# Reshaping a nanobody against a DUF4440 protein

The target is a DUF4440 domain-containing protein from Pseudomonadota, and the sequence here may be just one domain of it.

Target: MTLQALQAAVADLNLRWDAAFNRGDAAALAALYDEQGAVLPAGGNAALGSAQIEALFAGAIDQGLHNHRIEQHAVIGDSEVATQRGRWSAQANGEGGLQTFSGHLTMVYRRQPDRSWRLITHIWN

The site includes a helix carrying target A60, D62 and Q63, a largely aromatic patch around target F21, F57, L65, W88 and W124, and a strand bearing target Q99 and F101.

Starting nanobody: QLQLVESGGGLVQAGGSMRLSCAASRNITNYAVGWHRQAPGKQRELVAKINDFGALYADSVKGRFTISRDNTKNTVYLQMNSLKVEDTAVYYCAAESIRRGEYYWGQGTQVTVSS

Co-folded model of the target and the binder:
């Protein structure tokens, strides 16, 4: 697998991630993760496995977080495992207008038998 | 109904540290949680707010205070370091779910910083 192909696959996953979150579809978002995947949010508890991951992002949507965007900066890996380093941003309404949250992220993916990719680890600060 | 109970307040010397706790009566996964404070004769002000993506701080406490949450214990914490006399106030916990239109406040806990 070429680096260009890997970069394109990760970019597609970023667009699908943002689209699912931004339409409020926590179930579709959780489906992007491996069944035993892990999400490690800043300042909170880890979400381990599909049910906890779905609940975490459903909670974020209920809290009013929206307009999530991933900026892909670097991708490395091979045909079996890939990782990206990037930045994220999102917004929430608050007293006095929109509040912006942003930081760095790392996502790790594993190739599936059907040639798709799933997130196995996702952490941000 | 969501009930919020603050604890951990009291008297502390300037330069000292204190940790406040906000215990919720049920799961708080769907809420952003904040700490507000009101000093005598002043308006209530936001001190810190945490949601699932991150935290925000008032400029006056940035670098000294840290908000954190533990959803498995339905609790939010405010770690206060390098306390100043001007941090003296009643500290209130508040929870909000904007999508659900839900807003809850605790009864407050007194923090007094002596010189």
């Amino acid at each position: 697998m070429t680096l260009q192909a890997l970069q394109a696959a990760v970019a597609d996953l970023n667009l699908r991630w943002d689209a699912a979150f931004n339409r409020g579809d926590a179930a579709a978002l959780a489906a992007l993760y491996d069944e035993q995947g892990a999400v490690l949010p800043a300042g909170g508890n880890a979400a381990l496995g599909s049910a906890q991951i779905e609940a975490l992002f459903a909670g974020a949507i209920d809290q009013g977080l929206h307009n999530h965007r991933i900026e892909q900066h670097a991708v490395i890996g091979d045909s079996e495992v890939a990782t990206q380093r990037g930045r994220w941003s999102a917004q929430a309404n608050g007293e006095g207008g929109l509040q912006t949250f942003s930081g760095h992220l790392t996502m790790v993916y594993r190739r599936q038998p059907d040639r798709s990719w799933r997130l196995i680890t996702h952490i941000w600060n | 109904q969501l009930q919020l109970v603050e604890s951990g307040g009291g008297l502390v010397q300037a330069g000292g540290s204190m940790r406040l706790s906000c215990a919720a009566s049920r799961n708080i996964t769907n809420y952003a949680v904040g700490w507000h404070r009101q000093a005598p004769g002043k308006q209530r002000e936001l001190v810190a707010k945490i949601n699932d993506f991150g935290a925000l701080y008032a400029d006056s406490v940035k670098g000294r205070f840290t908000i954190s949450r533990d959803n498995t214990k339905n609790t939010v914490y405010l770690q206060m370091n390098s306390l100043k006399v001007e941090d003296t106030a009643v500290y209130y916990c508040a929870a909000e779910s904007i999508r659900r239109g839900e807003y809850y406040w605790g009864q407050g806990t007194q923090v007094t910083v002596s010189s």

Numbering is sequential along each chain, with no antibody scheme. Of the nanobody's three binding loops, CDR1 and CDR3 meet the end of the helix, while CDR2 spans helix, patch and strand. All structures and binding outcomes here come from computational prediction, not experiment.

## Design 1: Y31->V + L56->Y

In CDR1, the backbone of Y31 hydrogen-bonds to target Q63. In CDR2, L56 rests against target Q99 and F101.

The modelled interface is essentially unchanged, so the starting design stays. V31 only grazes target Q63, while Y56 keeps leucine's partners, suggesting room for a ring there.

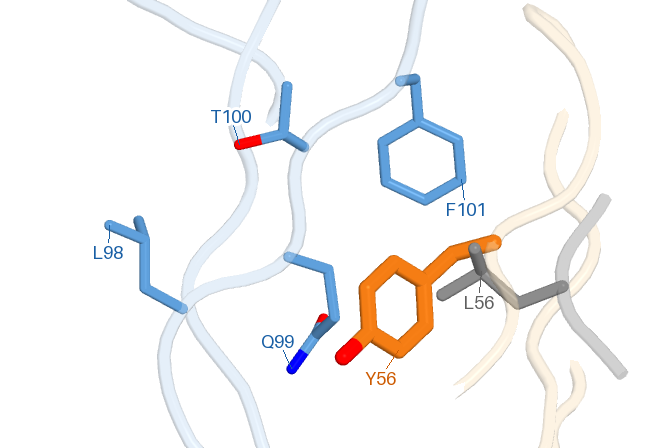
Binder L56->Y beside target Q99 and F101, with the old side chain gray, the new one orange and target residues blue. Only one of the repeated predictions is pictured each time, with dashes for its possible hydrogen bonds; the description keeps to bonds found in a majority of the models.

## Design 2: S97->G

S97, in CDR3, hydrogen-bonds to the backbone of target D62.

With glycine, the modelled interface deteriorates sharply, and the mutation is dropped. The serine's bond disappears, as does the backbone bond between binder I98 and target D62. Glycine may leave the loop too flexible to hold its place.

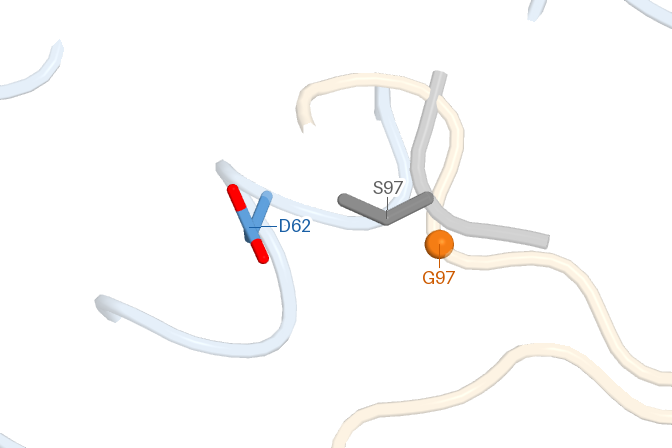
Binder S97->G next to target D62.

## Design 3: S97->K

The same serine, bonded to the backbone of target D62, now becomes lysine.

The modelled interface improves, making this the best design so far. K97 lies against target D62, and the backbone bond from binder I98 survives. A long, positive side chain probably suits this acidic neighbour, although no salt bridge appears.

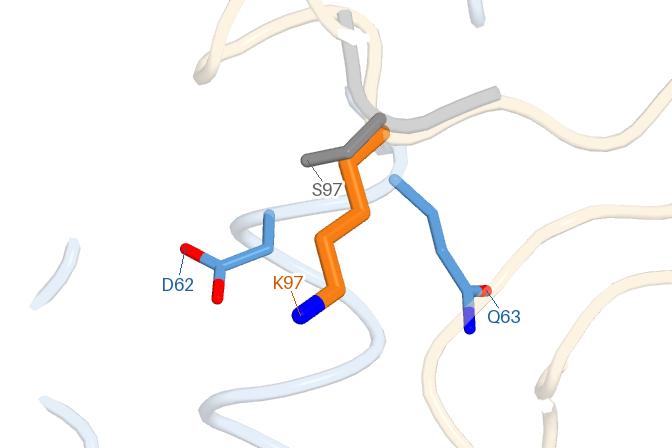
Binder S97->K with target D62 and Q63.

## Design 4: Y31->E + A32->G + K97->R

In CDR1, Y31 now only brushes target Q63, while A32 sits against it. Binder K97 contacts target D62.

A large deterioration of the modelled interface follows, and the set is discarded. All three new residues make only marginal contact, and binder D52 loses its hold on target A60. The disturbance thus reaches CDR2, but cannot be traced to one mutation.

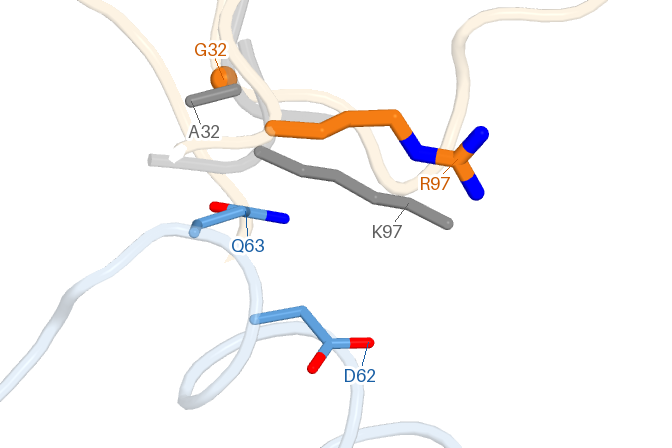
Binder K97->R and A32->G near target D62 and Q63.

## Design 5: K97->R + I98->G

In CDR3, K97 leans on target D62. Its neighbour I98 touches target Q63 and forms a backbone-to-backbone hydrogen bond with target D62.

This pair improves the modelled interface and is carried forward. R97 stays against target D62, while G98 bonds to the backbones of both target D62 and Q63. Glycine may let the loop adopt a better hydrogen-bonding shape, though the two mutations' contributions cannot be separated.

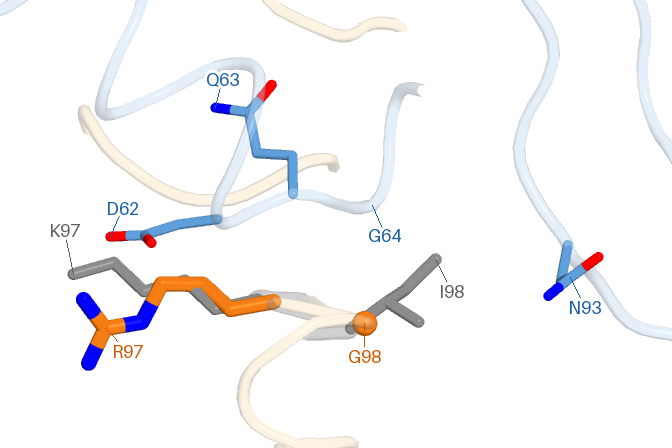
Binder I98->G and K97->R with target D62, Q63, G64 and N93.

## Design 6: L56->I

Binder L56, lying against target Q99 and F101, is exchanged for its isomer.

The modelled interface holds steady, and leucine stays. I56 touches the same two residues, so the side chain's branching seems to matter little.

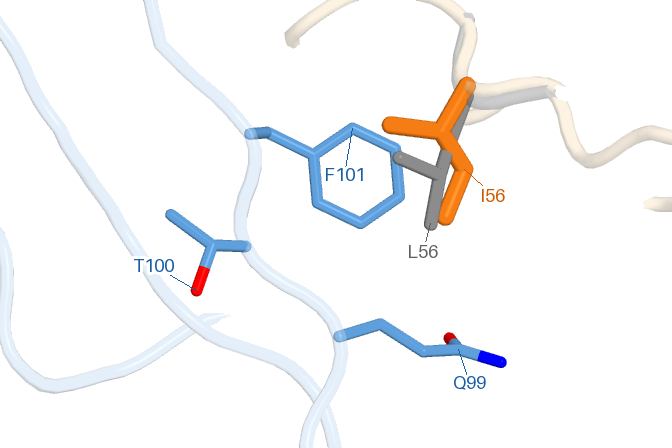
Binder L56->I beside target Q99, T100 and F101.

## Design 7: D52->G + F53->S + L56->V

In CDR2, D52 hydrogen-bonds to target A60 and Q63, and F53 nestles among target F21, F57, L65, W88, W124 and their neighbours. Binder L56 meets target Q99 and F101.

The modelled interface deteriorates severely, and none of these is kept. The nanobody can no longer be placed reliably, so there are no new contacts to interpret. Removing a hydrophobic anchor together with the adjacent side-chain hydrogen bonds is a plausible cause.

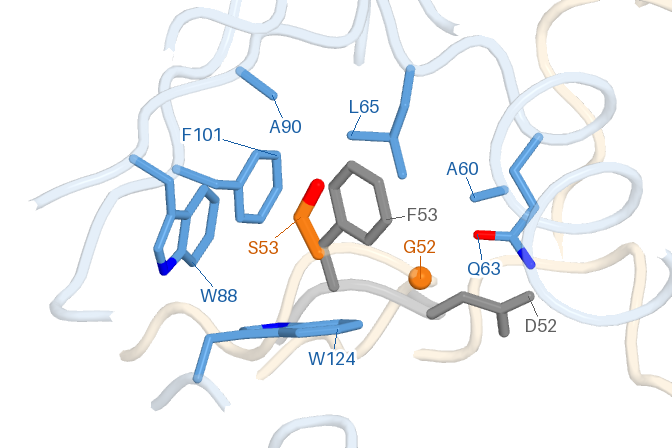
Binder F53->S and D52->G with target A60, Q63, L65, W88 and W124.

## Design 8: R97->K + R99->S

Both CDR3 arginines lie against target D62. Binder R99 also bonds to its backbone and touches target I61.

Here the modelled interface deteriorates, so both arginines remain. S99 adds hydrogen bonds to the backbones of target I61 and D62, and K97 keeps its contact, but binder G98 loses its bond to target Q63. The new bonds apparently cannot offset that loss and the reduced packing and positive charge.

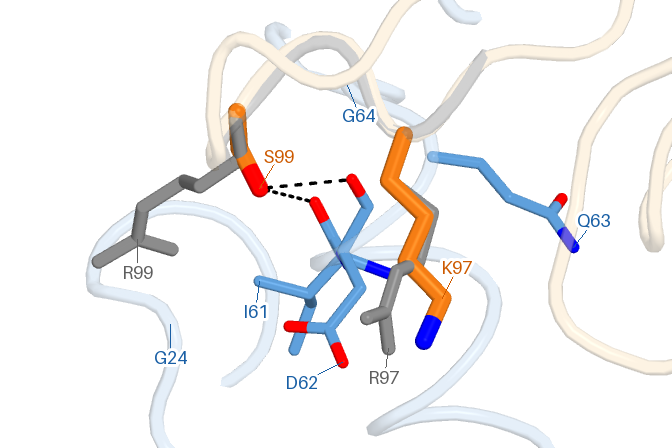
Binder R99->S and R97->K near target I61, D62 and Q63.

## Design 9: N30->M + G54->V + R99->K

The backbone of CDR1's N30 bonds to target Q63, CDR2's G54 skims target A42 and F101, and CDR3's R99 contacts target I61 and D62.

The result is a much poorer modelled interface, and the set is dropped. The nanobody sits differently, with V54 against target P41, L56 and A60, while M30 and K99 find no lasting partner. Added bulk at position 54 might drive the shift, but this design does not isolate it.

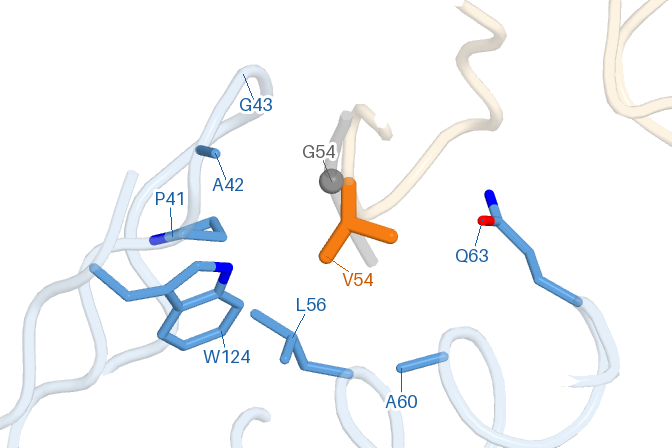
Binder G54->V near target P41, L56 and A60, with the old binder overlaid on the new pose.

## Design 10: K49->A

K49, in CDR2, lies along target Q99 and hydrogen-bonds to it.

Alanine makes the modelled interface deteriorate greatly, so lysine stays. A49 has no consistent contact, and a new one between binder W105 and target E95 does not compensate. Lysine's reach and hydrogen-bonding tip both look useful here.

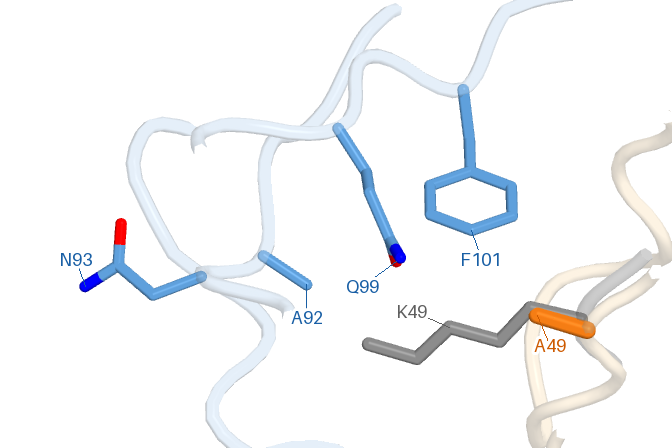
Binder K49->A with target A92, N93, Q99 and F101.

## Design 11: G54->L

Binder G54, in faint contact with target A42 and F101, is now mutated alone.

The modelled interface deteriorates, and glycine is retained. L54 meets target A60, and the nanobody takes a different pose. The original arrangement probably lacks room for leucine, or needs a backbone shape that glycine adopts more easily.

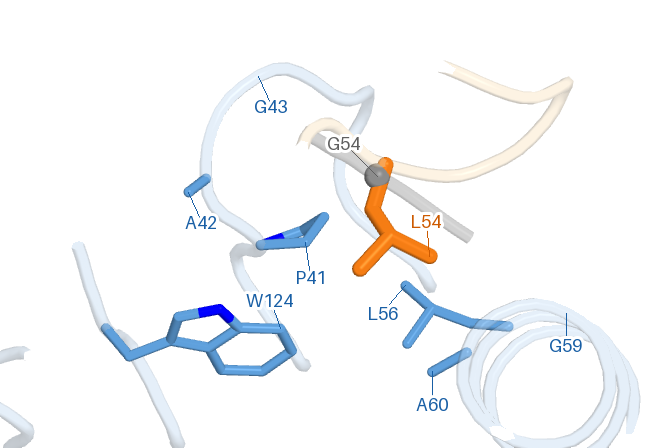
Binder G54->L near target A42 and A60, with the old binder superimposed on the new pose.

## Design 12: G54->F + R97->Y + R100->L

Binder G54 hardly meets the target. In CDR3, R97 and R100 both contact target D62, with R100 forming a salt bridge.

These mutations bring a steep deterioration of the modelled interface and are set aside. The pose changes, F54 presses on target P41, L56, A60 and L65, and neither Y97 nor L100 keeps a stable contact. Bulk at position 54 and the loss of positive charge may both contribute.

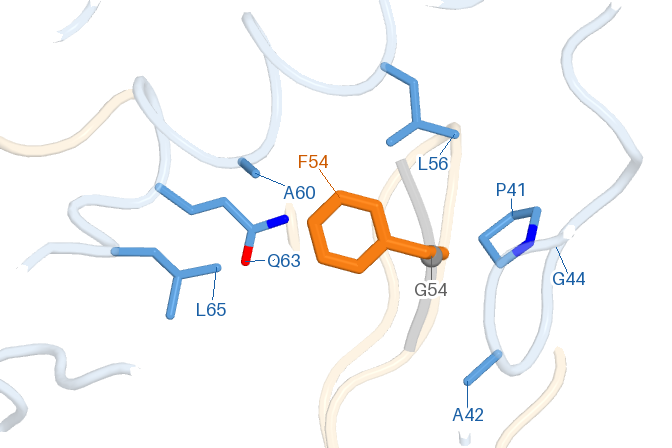
Binder G54->F among target P41, L56, A60 and L65, with the old binder overlaid on the new pose.

## Design 13: N51->T + F53->L + L56->I

In CDR2, N51 touches target L65 and F101, F53 occupies the aromatic patch, and L56 rests on target Q99 and F101.

The modelled interface improves, and all three join the best design so far. T51 and I56 keep their predecessors' partners. L53 gives up target H68 and A90 but retains the rest of the patch and the backbone bond to target W124. Framework residues L46 and W105 gain contacts with target Q99 and E95, respectively.

Since L56->I alone was neutral, the gain may come from a better fit at position 51, 53 or both.

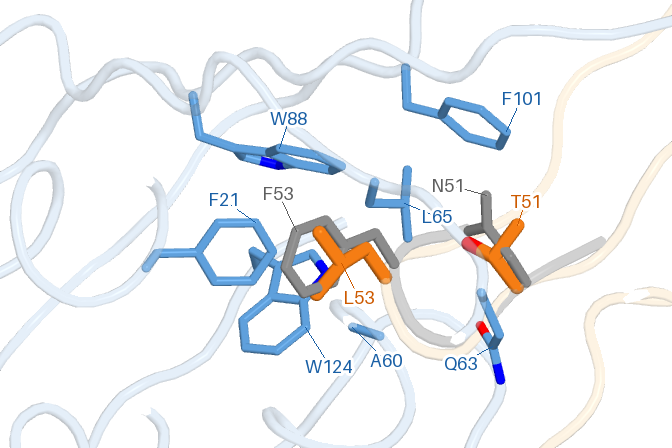
Binder F53->L and N51->T with target F21, L65, W88, F101 and W124.

## Design 14: K49->S + T51->Q

Binder K49 hydrogen-bonds to target Q99, and binder T51 sits against target L65 and F101.

The modelled interface deteriorates heavily, and neither mutation is kept. Q51 has the same partners, but S49 scarcely reaches target Q99, and a salt bridge between framework R44 and target E95 is lost. As in design 10, shortening the lysine is a likely contributor.

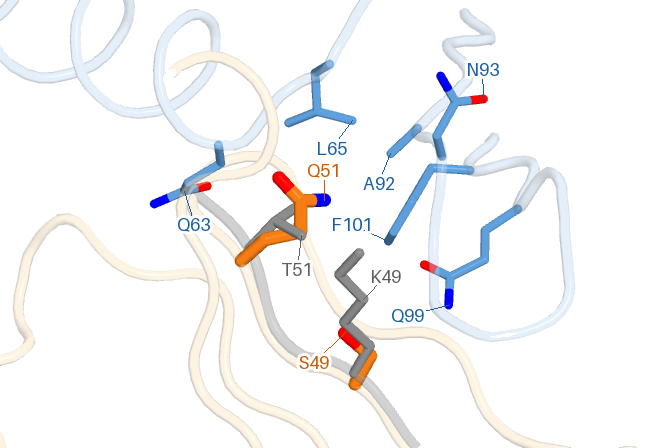
Binder T51->Q and K49->S near target L65, Q99 and F101.

## Design 15: T51->Q + R97->S

Binder T51, against target L65 and F101, now changes alongside binder R97, which contacts target D62.

This pair is also dropped, as the modelled interface deteriorates sharply. Q51 keeps threonine's partners and S97 regains its original hydrogen bond, but binder G98 loses its backbone bond to target D62. Glutamine may fit poorly, although both designs containing it also remove a positive residue.

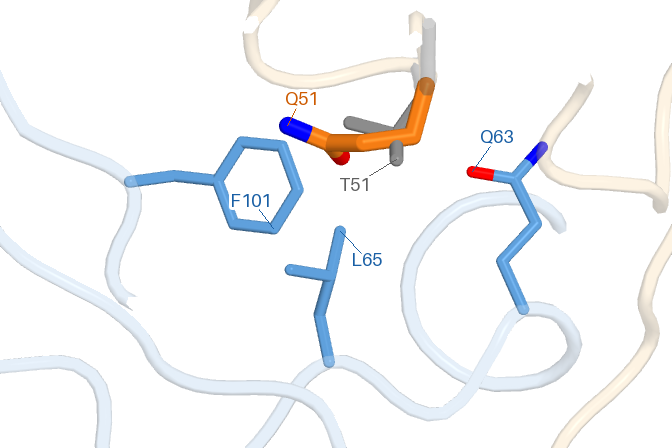
Binder T51->Q beside target Q63, L65 and F101.

## Design 16: A55->I

A55, in CDR2, makes only glancing contact with target F101.

Little changes in the modelled interface, so alanine stays. I55 is just as peripheral, suggesting that its extra hydrophobic surface has nothing to cover.

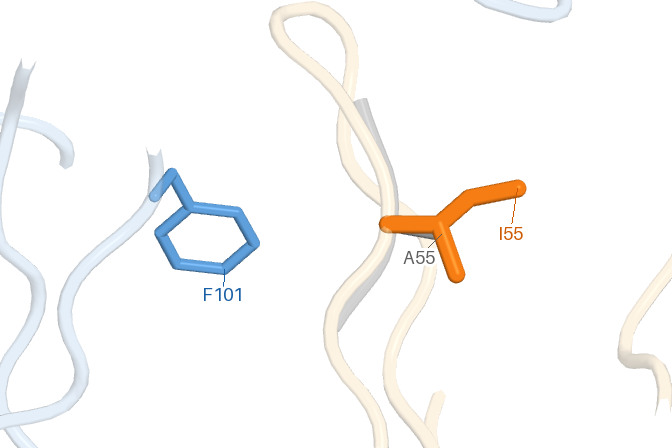
Binder A55->I next to target F101.

## Design 17: A32->G + K49->W + A55->V

On the binder, A32 rests against target Q63, K49 bonds to target Q99, and A55 brushes target F101.

Together, the mutations make the modelled interface deteriorate, and they are discarded. G32 nearly loses target Q63, while W49 and V55 merely graze target F101. Tryptophan does not replace lysine's hydrogen bond, which may explain part of the decline.

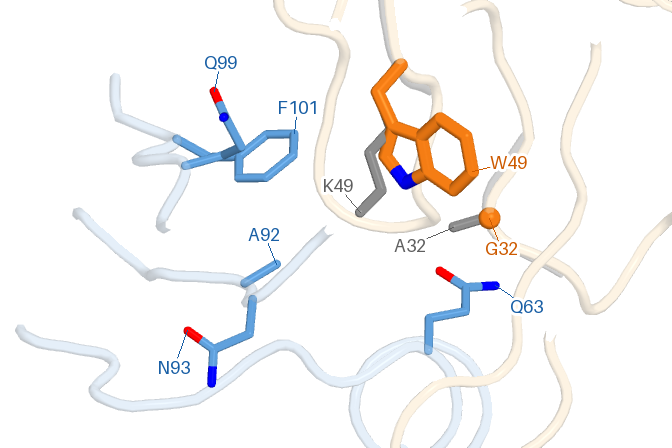
Binder K49->W and A32->G with target Q63, Q99 and F101.

## Design 18: D52->Y + G98->Y + R100->N

Binder D52 touches target L56 and A60 and hydrogen-bonds to target Q63. In CDR3, G98 pairs with the backbones of target D62 and Q63, and R100 forms a salt bridge with target D62.

The modelled interface deteriorates greatly, and nothing is carried forward. Both tyrosines find new contacts, including a bond from Y98 to target Q99. However, position 52's side-chain bond and position 98's backbone bonds vanish, and N100 disengages. Although binder R97 takes over the salt bridge, extra bulk seems a poor exchange for those polar contacts.

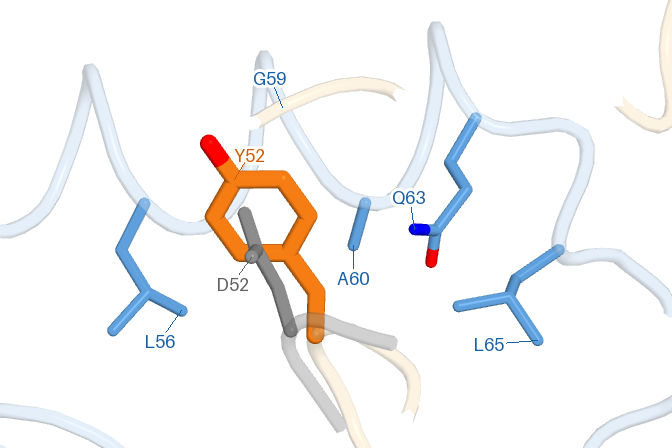
Binder D52->Y against target L56, G59, A60 and Q63.

## Design 19: T51->W

Binder T51, which contacts target L65 and F101, becomes tryptophan.

The modelled interface suffers a large deterioration, so threonine remains. W51 additionally reaches target Q63 and A92, but the hydrogen bonds from binder N30 to target Q63 and from binder K49 to target Q99 disappear. The large ring probably pushes these partners out of alignment.

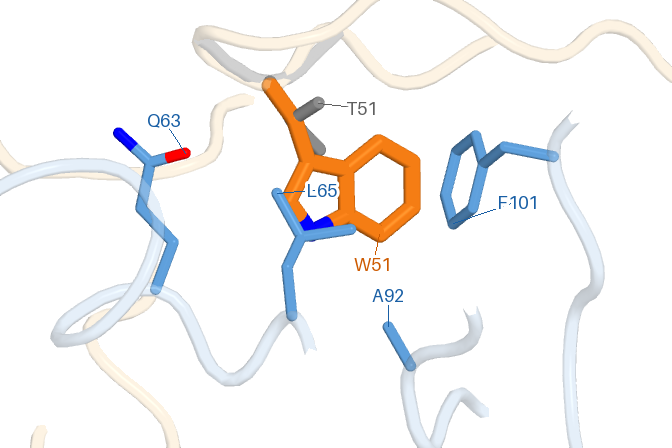
Binder T51->W among target Q63, L65, A92 and F101.

## The resulting nanobody

Design 13 is the best overall, differing from the start by N51->T + F53->L + L56->I + S97->R + I98->G. Its modelled interface is confidently predicted and greatly improved over the starting one.

Final nanobody: QLQLVESGGGLVQAGGSMRLSCAASRNITNYAVGWHRQAPGKQRELVAKITDLGAIYADSVKGRFTISRDNTKNTVYLQMNSLKVEDTAVYYCAAERGRRGEYYWGQGTQVTVSS

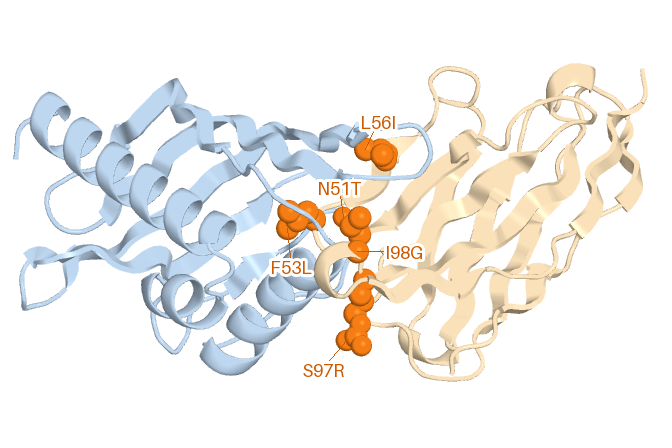
The final complex, with the target pale blue, the binder pale orange and side chains that differ from the start as orange spheres.

## What this target wants from a binder

In CDR2, the predictions favor a hydrophobic residue at position 53, leucine or phenylalanine, seated in the target's aromatic patch. Around it they favor a compact residue such as threonine at 51, aspartate at 52 to bond with target Q63, glycine at 54, and lysine at 49 to reach target Q99. Binder positions 55 and 56 appear more tolerant.

In CDR3, they favor long, positive side chains at 97, 99 and 100 around target D62, with glycine at 98 bonding to the backbone at the helix end. Binder N30 and A32 add contacts with target Q63, and framework R44, L46 and W105 extend the interface to target E95 and Q99.

The clearest things to avoid, each shown by a single mutation, are trimming binder K49 to alanine, putting glycine at 97, and adding bulk at 51 or 54. Larger side chains often touch more of this target, but the predictions favor preserving the pose and its hydrogen bonds over gaining that extra contact.